The target was an alpha/beta hydrolase family protein from Kordia: MSKKEIIHVYGISGLGADKRIFDFLELKYEFTALDWIAPKPKESIKAYAQRLIDTYQLATKPNSVIVGVSFGGMIAAEMHELLETKKTVVISSATKSAELPYLYRFAGKLNLVRWIPKRLLKLNVHLAAFFFGTKQKKLLKAIIKDTDLHFLKWGMFAITKWKKTTKNAEIITIHGDEDKVIPAKGQKNYLIKNGGHFMIVDLADEVSKILNNEITNILHV

The starting design was a 66-residue minibinder: MDIVEKYPENLLTDNEVMMLKMLIELVKSELAEDNDDEEENKSLEKLLEIMERILEVNRRVKRERQ

The two are predicted to dock like this:
Amino acid sequence: MSKKEIIHVYGISGLGADKRIFDFLELKYEFTALDWIAPKPKESIKAYAQRLIDTYQLATKPNSVIVGVSFGGMIAAEMHELLETKKTVVISSATKSAELPYLYRFAGKLNLVRWIPKRLLKLNVHLAAFFFGTKQKKLLKAIIKDTDLHFLKWGMFAITKWKKTTKNAEIITIHGDEDKVIPAKGQKNYLIKNGGHFMIVDLADEVSKILNNEITNILHV
Amino acid sequence: MDIVEKYPENLLTDNEVMMLKMLIELVKSELAEDNDDEEENKSLEKLLEIMERILEVNRRVKRERQ
């Protein structure tokens, strides 16, 4: 019975990454990576999440599954509060602001992002590879080269100002125990050994199995 | 009017200290390059000042709580 062609998975990528990170997944379900839209000045993650819902008409898609990675996972967590979905999954991310490193929240209190000039935003590939814990340096270099610096700086601002105190227990969390960018805090549904921040690429087979299983559980009728 | 005097009582983790130190070295490297953009240089100098002050305050608070 082919009833499950009606489930559609929507992916939201993170900062400094684009939809190419999803190309490594082997999903059994229809998948669309959402493109970023231009942020409004000082727009909150919640406000941006609502505009993505509106732009892609996600409120009219009750059989949707939202998968967010890193910054995209924070957007997905806000979307979970704003619309009805079958399932929300966040990868290498946070479901509330307290799960972010204290340094990031403190940077927000000090408005440190305002002092970051464009030339500093062009990350050195080796430094980025270290923090992301990835061996995919060619992909990372391509993503950094193609990164919209305006979006990146807005995203850093939005992350450091993010205020979300509620955790939704229904959100499925997939996290690596070696993530240096967002170290795992609290209980995770899946804690992948040796997983870094870029594990959606580096450990795509394991992430794919988890995603397919979680979506199949929706469909066990 | 020292903005770092509002530094919260929570200490930075070892990972956060490492990250901040690596960022400080990156900013120092950028400032050492012969770059003519005075506005970006001023921003980098301010960023460096604040980041180094955060480390200083963190070390002081850690000693005082021991």
């Amino acid at each position: 019975m082919s009833k499950k062609e009606i489930i559609h998975v929507y992916g939201i990528s993170g900062l400094g990454a684009d939809k190419r990170i999803f190309d490594f997944l082997e999903l059994k379900y229809e998948f669309t990576a959402l493109d970023w839209i231009a942020p409004k000045p000082k727009e909150s993650i919640k406000a941006y999440a609502q505009r993505l819902i509106d732009t892609y008409q996600l409120a009219t898609k009750p059989n949707s599954v939202i998968v967010g990675v890193s910054f995209g996972g924070m957007i997905a967590a806000e979307m979970h509060e704003l619309l009805e979905t079958k399932k929300t999954v966040v990868i290498s991310s946070a479901t509330k602001s307290a799960e972010l490193p204290y340094l990031y929240r403190f940077a927000g209190k000090l408005n440190l992002v305002r002092w970051i000039p464009k030339r500093l935003l062009k990350l050195n590939v080796h430094l980025a590879a270290f923090f992301f814990g990835t061996k995919q340096k060619k992909l990372l270099k391509a993503i950094i080269k193609d990164t919209d610096l305006h979006f990146l700086k807005w995203g850093m601002f939005a992350i450091t100002k993010w205020k979300k105190t509620t955790k939704n227990a229904e959100i499925i969390t997939i996290h690596g125990d070696e993530d240096k960018v967002i170290p795992a805090k609290g209980q995770k549904n899946y804690l992948i050994k040796n997983g870094g921040h870029f594990m959606i690429v580096d450990l795509a087979d394991e992430v794919s199995k988890i995603l397919n299983n979680e979506i199949t559980n929706i469909l066990h009728v | 009017m020292d903005i770092v005097e509002k530094y919260p009582e929570n200490l930075l983790t070892d990972n956060e200290v490492m990250m901040l130190k690596m960022l400080i070295e990156l900013v120092k490297s950028e400032l050492a390059e012969d770059n003519d953009d005075e506005e970006e240089n001023k921003s980098l100098e301010k960023l460096l000042e604040i980041m180094e002050r955060i480390l200083e305050v963190n070390r002081r608070v850690k000693r005082e709580r021991q």

The site was a largely helical, hydrophobic surface running from the target's Pro101 to Phe131, with Lys180 nearby. Binder helix 1 and the following loop lay against Tyr102 and Phe106, helix 2 reached from Leu103 to Phe131, and helix 3 passed Arg119, Trp115 and Leu112. Residues numbered above 100 belong to the target, and all others to the binder. All structures and binding effects were computed from models, and none was measured.

The first mutant combined Y7K and N10K. Tyr7 in helix 1 had packed against Phe106, while Asn10 in the loop only grazed Tyr102. Predicted binding was essentially unchanged. Lys7 made no steady contact, and Lys10 rested on Tyr102 but near the like charges of Arg105 and Lys185. Small gains and losses may have cancelled, and the starting design remained the best so far.

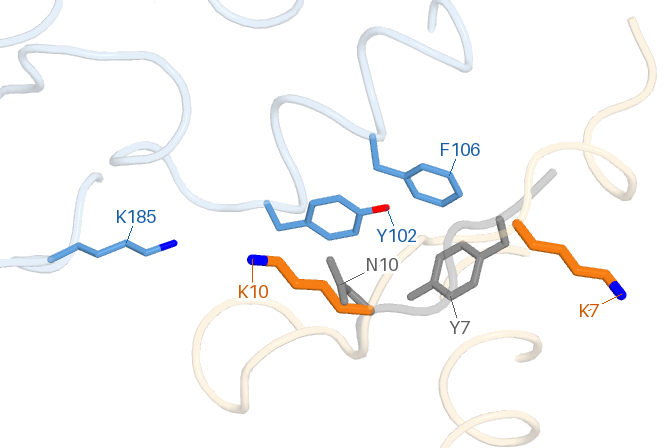
Y7K and N10K beside Tyr102, Phe106 and Lys185, with old side chains in gray, new ones in orange and target residues in blue. Throughout, dashed lines are the polar contacts of just the one model drawn; the text goes by what most predictions agree on, which may be fewer bonds.

D37A replaced a loop aspartate at the fringe of Arg119, and I54M replaced a helix 3 isoleucine seated on Phe106 and Leu110. The mutant came out far behind in the prediction. It could not be placed reliably on the target. Flexible methionine may have filled the patch less well than branched isoleucine, although the lost charge could also have mattered.

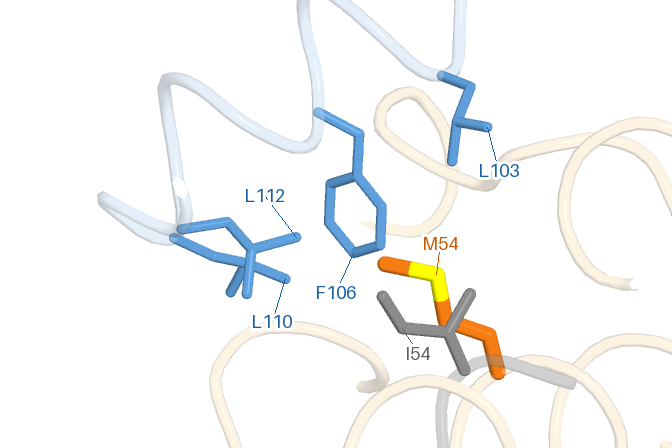
I54M near Leu103, Phe106, Leu110 and Leu112, overlaid on the earlier design's pose.

Another mutant paired L26F, at a helix 2 contact with Leu120, with I54E, at the contact with Phe106 and Leu110. The modelled interaction became much weaker, and no dependable binding position emerged. A charge among nonpolar side chains was a plausible cause, as was crowding by the new ring.

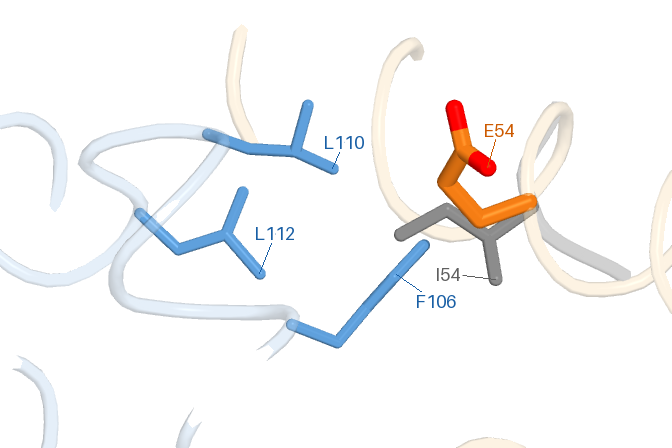
I54E with Phe106, Leu110 and Leu112.

N15E and M22H both altered helix 2, where Asn15 had hydrogen-bonded to the Lys180 backbone and Met22 had lain against Leu127, Phe130 and Phe131. The predicted effect was strongly negative. Glu15 held no steady contact, and His22 kept Leu127 and Phe131 but lost Phe130. Glutamate cannot donate a hydrogen bond as an amide does, and polar histidine probably suited the aromatic cluster poorly.

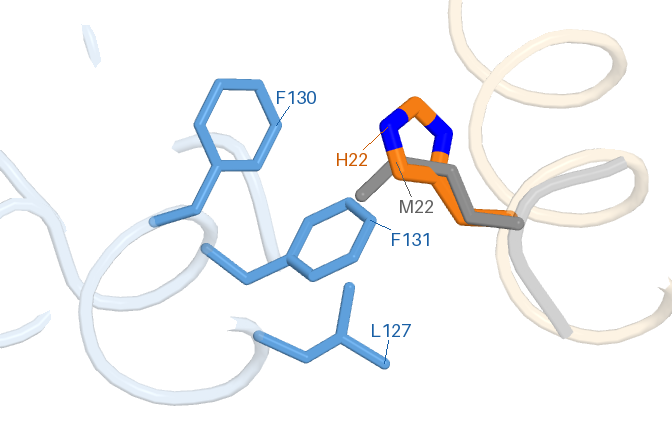
M22H among Leu127, Phe130 and Phe131.

L26F, at the Leu120 contact, was then combined with E40Q. Glu40 in helix 3 had packed against Pro117 and Arg119, hydrogen-bonded to the Lys118 backbone and formed a salt bridge with Arg119. This mutant was expected to be a much weaker binder, and its placement was uncertain. Neutral glutamine could not preserve the salt bridge, but its share of the loss was inseparable from that of Phe26.

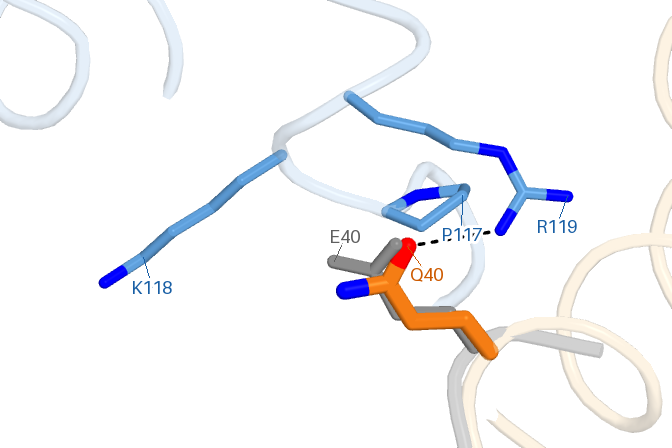
E40Q beside Pro117, Lys118 and Arg119.

L26F was also tested with K46S, which shortened a helix 3 lysine lying along Trp115. Predicted binding was far weaker, again without a trustworthy model of the complex. Three failures sharing L26F suggested that the space by Leu120 disfavored a bulky ring, though the substitution was never tested alone.

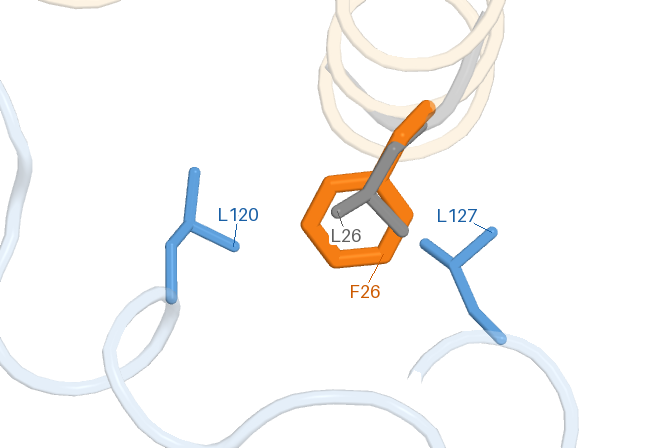
L26F next to Leu120 and Leu127.

The mutant carrying E16M and S43F changed two separate regions. Glu16 in helix 2 had packed against Pro101, Tyr102 and Leu103 and hydrogen-bonded to the backbone of the latter two, while Ser43 in helix 3 touched Trp115. The modelled interaction weakened sharply, leaving no credible bound arrangement. Methionine lacked the carboxylate that had probably anchored the binder to those backbone amides, and Phe43 may have crowded Trp115.

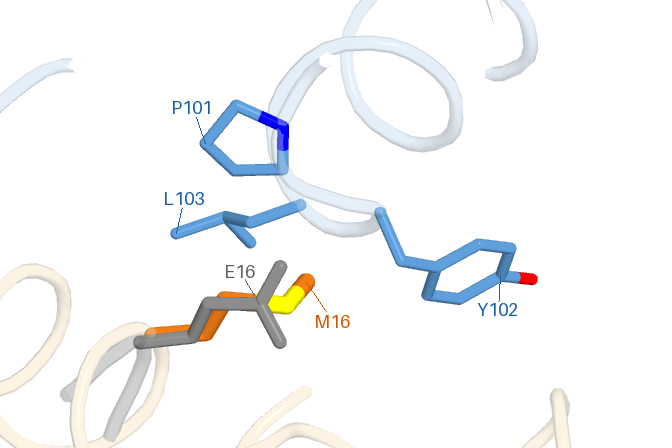
E16M near Pro101, Tyr102 and Leu103, overlaid on the earlier design's pose.

M19F and V27S altered two nonpolar helix 2 residues: Met19 had contacted Tyr104 and Phe131, and Val27 had contacted Leu120. The pair fell far behind in the prediction, with no reliable pose to inspect. A rigid ring may not have fitted where methionine could bend, and serine offered Leu120 little nonpolar surface.

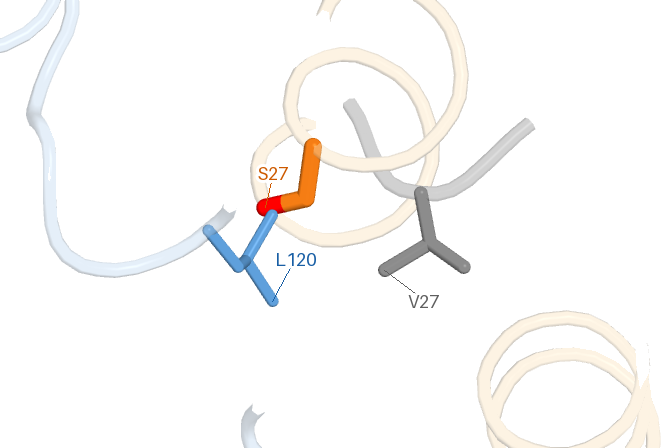
V27S facing Leu120, overlaid on the earlier design's pose.

M19K changed the same contact with Tyr104 and Phe131, while E30Q replaced a helix 2 glutamate that formed a salt bridge with Arg119. A large drop in predicted binding followed. Lys19 kept Phe131 but left Tyr104, bonding to the Lys180 backbone as Asn15 lost its own bond there. Gln30 only brushed Arg119. The new bond thus seemed merely to replace an old one, while packing and a salt bridge were given up.

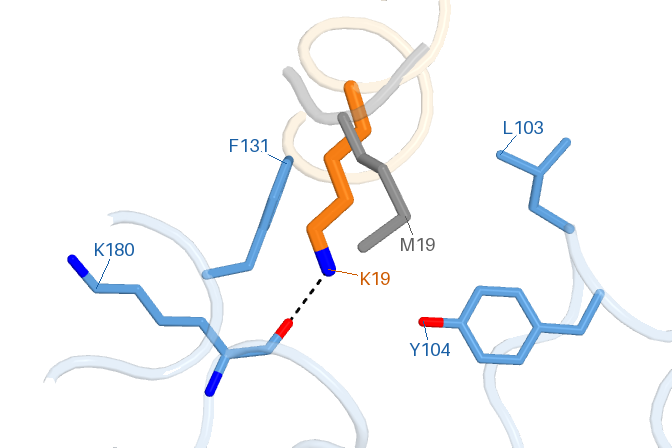
M19K with Leu103, Tyr104, Phe131 and Lys180.

L12F enlarged a loop residue resting on Tyr102 and Leu103, and M22E put a charge at the contact with Leu127, Phe130 and Phe131. The predicted effect was negative. Phe12 additionally reached Phe106, but Glu22 retained only Leu127, and Glu16 lost its bond to Leu103. As with histidine, a polar residue at position 22 appeared to be a poor partner for the two phenylalanines.

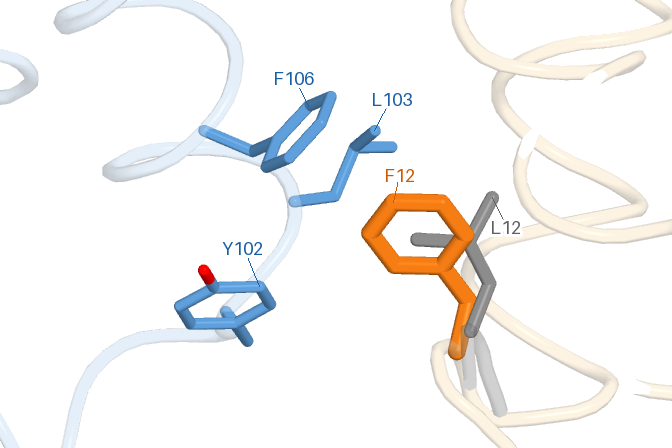
L12F against Tyr102, Leu103 and Phe106.

P8L and N10K both lay in the first loop, where Pro8 had packed against Tyr102 and Phe106 and Asn10 had scarcely reached Tyr102. The modelled interaction became stronger, and this mutant became the best design so far. Leu8 kept both aromatic partners, and Lys10 lay on Tyr102 despite the nearby Arg105 and Lys185. Leucine may have covered the rings better or relaxed the loop. N10K had brought no gain alongside Y7K, which pointed toward P8L without isolating it.

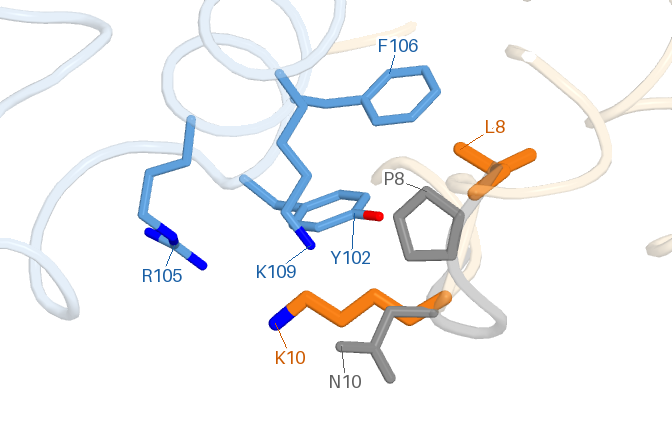
P8L and N10K with Tyr102, Arg105, Phe106 and Lys109.

On this new background, V4L lengthened a helix 1 residue touching Phe106, and N41Q lengthened a helix 3 residue hydrogen-bonded to Arg119. Predicted binding was weaker. Leu4 moved to Leu110, which Ile3 no longer touched, and Gln41 lost the hydrogen bond. The contacts of Leu8 with Tyr102 and of Glu40 with the Lys118 backbone also disappeared, suggesting that the extra length disturbed a close fit.

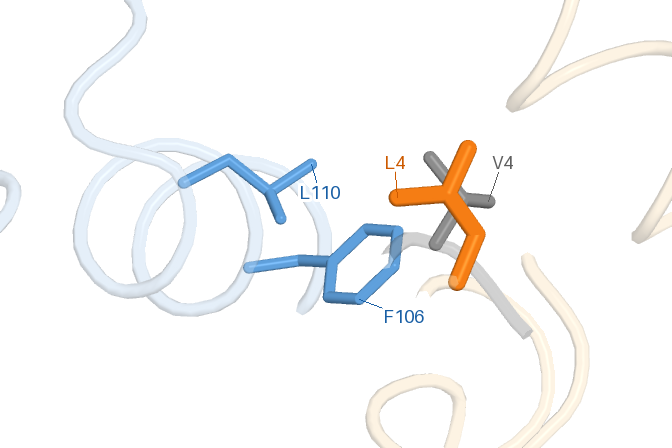
V4L near Phe106 and Leu110.

E9D and E30D shortened two acidic side chains. Glu9 in the loop had formed a salt bridge with Lys109 and bonded to Tyr102 through its own backbone, while Glu30 had paired with Arg119. The mutant finished about level with the best design so far in the prediction and was not kept. Both salt bridges survived, and Asp9 added a hydrogen bond to Tyr102, although a few contacts elsewhere lapsed. Charge seemed to matter more than length here.

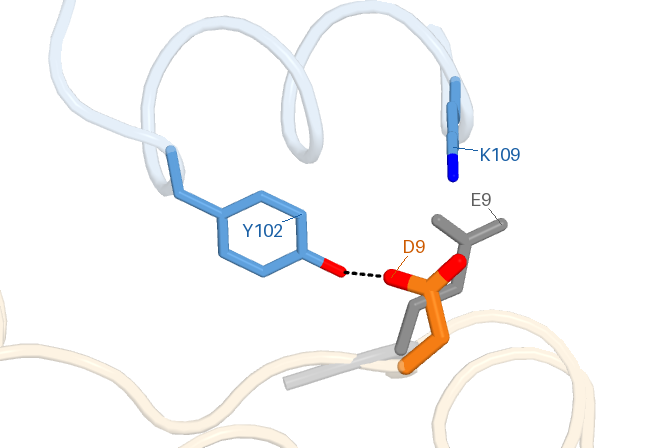
E9D beside Tyr102 and Lys109.

In helix 3, E40P replaced the glutamate engaging Pro117, Lys118 and Arg119, and L47F enlarged a leucine lying on Trp115. This mutant was expected to be a weaker binder. Phe47 spread across Leu112, Trp115, Ile116 and Leu120, but Pro40 hardly reached Arg119, and the binder's Asn35 also lost hold of that arginine. The damage to this polar network probably outweighed any benefit from the added packing.

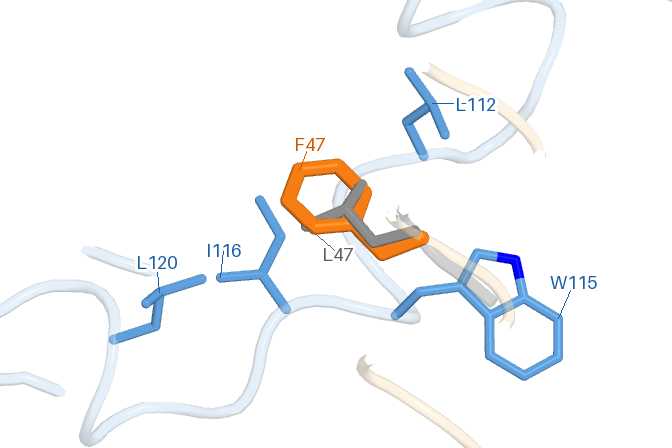
L47F among Leu112, Trp115, Ile116 and Leu120.

V4A trimmed the valine on Phe106, and E16Y replaced the glutamate bonded to the backbone of Tyr102 and Leu103. The predicted effect was severely negative, and the binder could not be positioned with confidence. Like methionine, tyrosine probably could not reproduce the carboxylate's hydrogen bonds, though reduced packing at position 4 may have contributed.

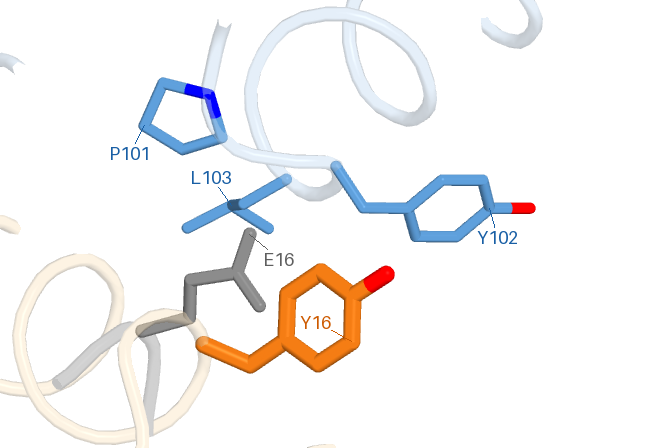
E16Y with Pro101, Tyr102 and Leu103.

S43I enlarged the serine beside Trp115, while I54E again charged the position facing Phe106 and Leu110. Predicted binding became much weaker, with no convincing complex. Every mutant that replaced Ile54 or enlarged Ser43 had fared badly, consistent with a need for branched nonpolar packing at the former and a small residue at the latter.

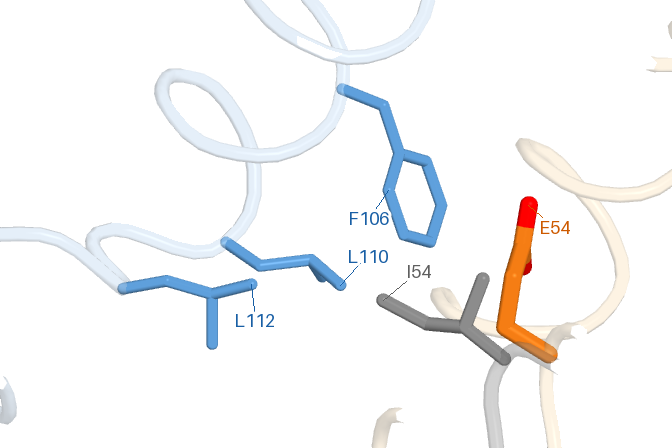
I54E facing Phe106, Leu110 and Leu112.

Y7K was combined with V61M. Tyr7 had packed against Phe106 and bonded to Tyr102 through its backbone, whereas Val61 in helix 3 had no steady target contact. The mutant came out ahead in the prediction and became the best design so far. Lys7 still lay on Phe106, unlike in the earlier Y7K mutant with proline at position 8. However, the backbone bond was gone, Ile54 lost Leu110 and Met61 made no steady contact, so the contacts did not explain the gain.

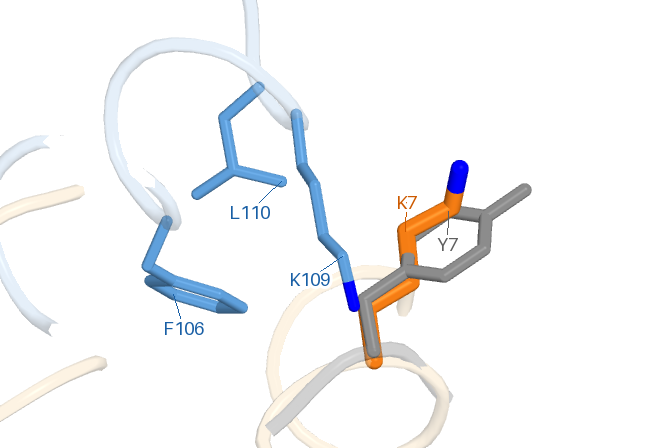
Y7K near Phe106, Lys109 and Leu110.

The best design overall carried Y7K, P8L, N10K and V61M, and its predicted binding was far stronger than that of the starting design. Its sequence was: MDIVEKKLEKLLTDNEVMMLKMLIELVKSELAEDNDDEEENKSLEKLLEIMERILEVNRRMKRERQ

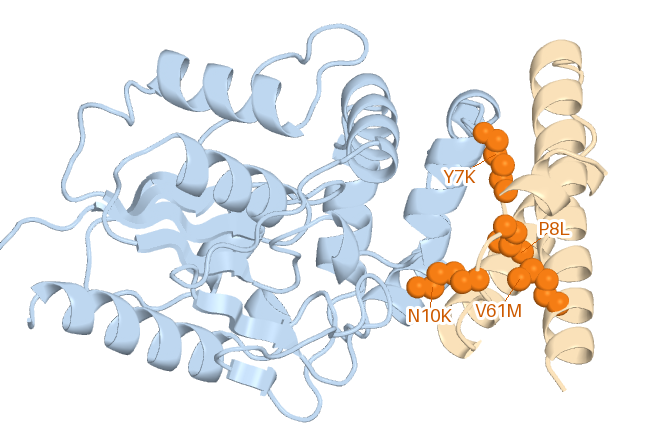
The whole final complex, with the target in pale blue, the binder in pale orange and the side chains that differ from the start as orange spheres.

With the caveat that substitutions were always tested in pairs, the predictions favored a binder that covered the target's hydrophobic surface with aliphatic side chains. These were Val4, Leu8 and Ile54 on Phe106, methionines 19 and 22 against Tyr104, Phe130 and Phe131, and Leu26 and Val27 on Leu120. They also favored precise polar anchors: Glu16 on the backbone of Tyr102 and Leu103, Asn15 on that of Lys180, and Glu30, Asn35, Glu40 and Asn41 around Arg119. Aspartate served about as well as glutamate at positions 9 and 30, and the region around positions 7 to 10 accepted change most readily. The predictions argued against charged or polar residues at positions 19, 22, 27 and 54, extra bulk at 19, 26 and 43, and loss of the carboxylate at 16, 30 or 40.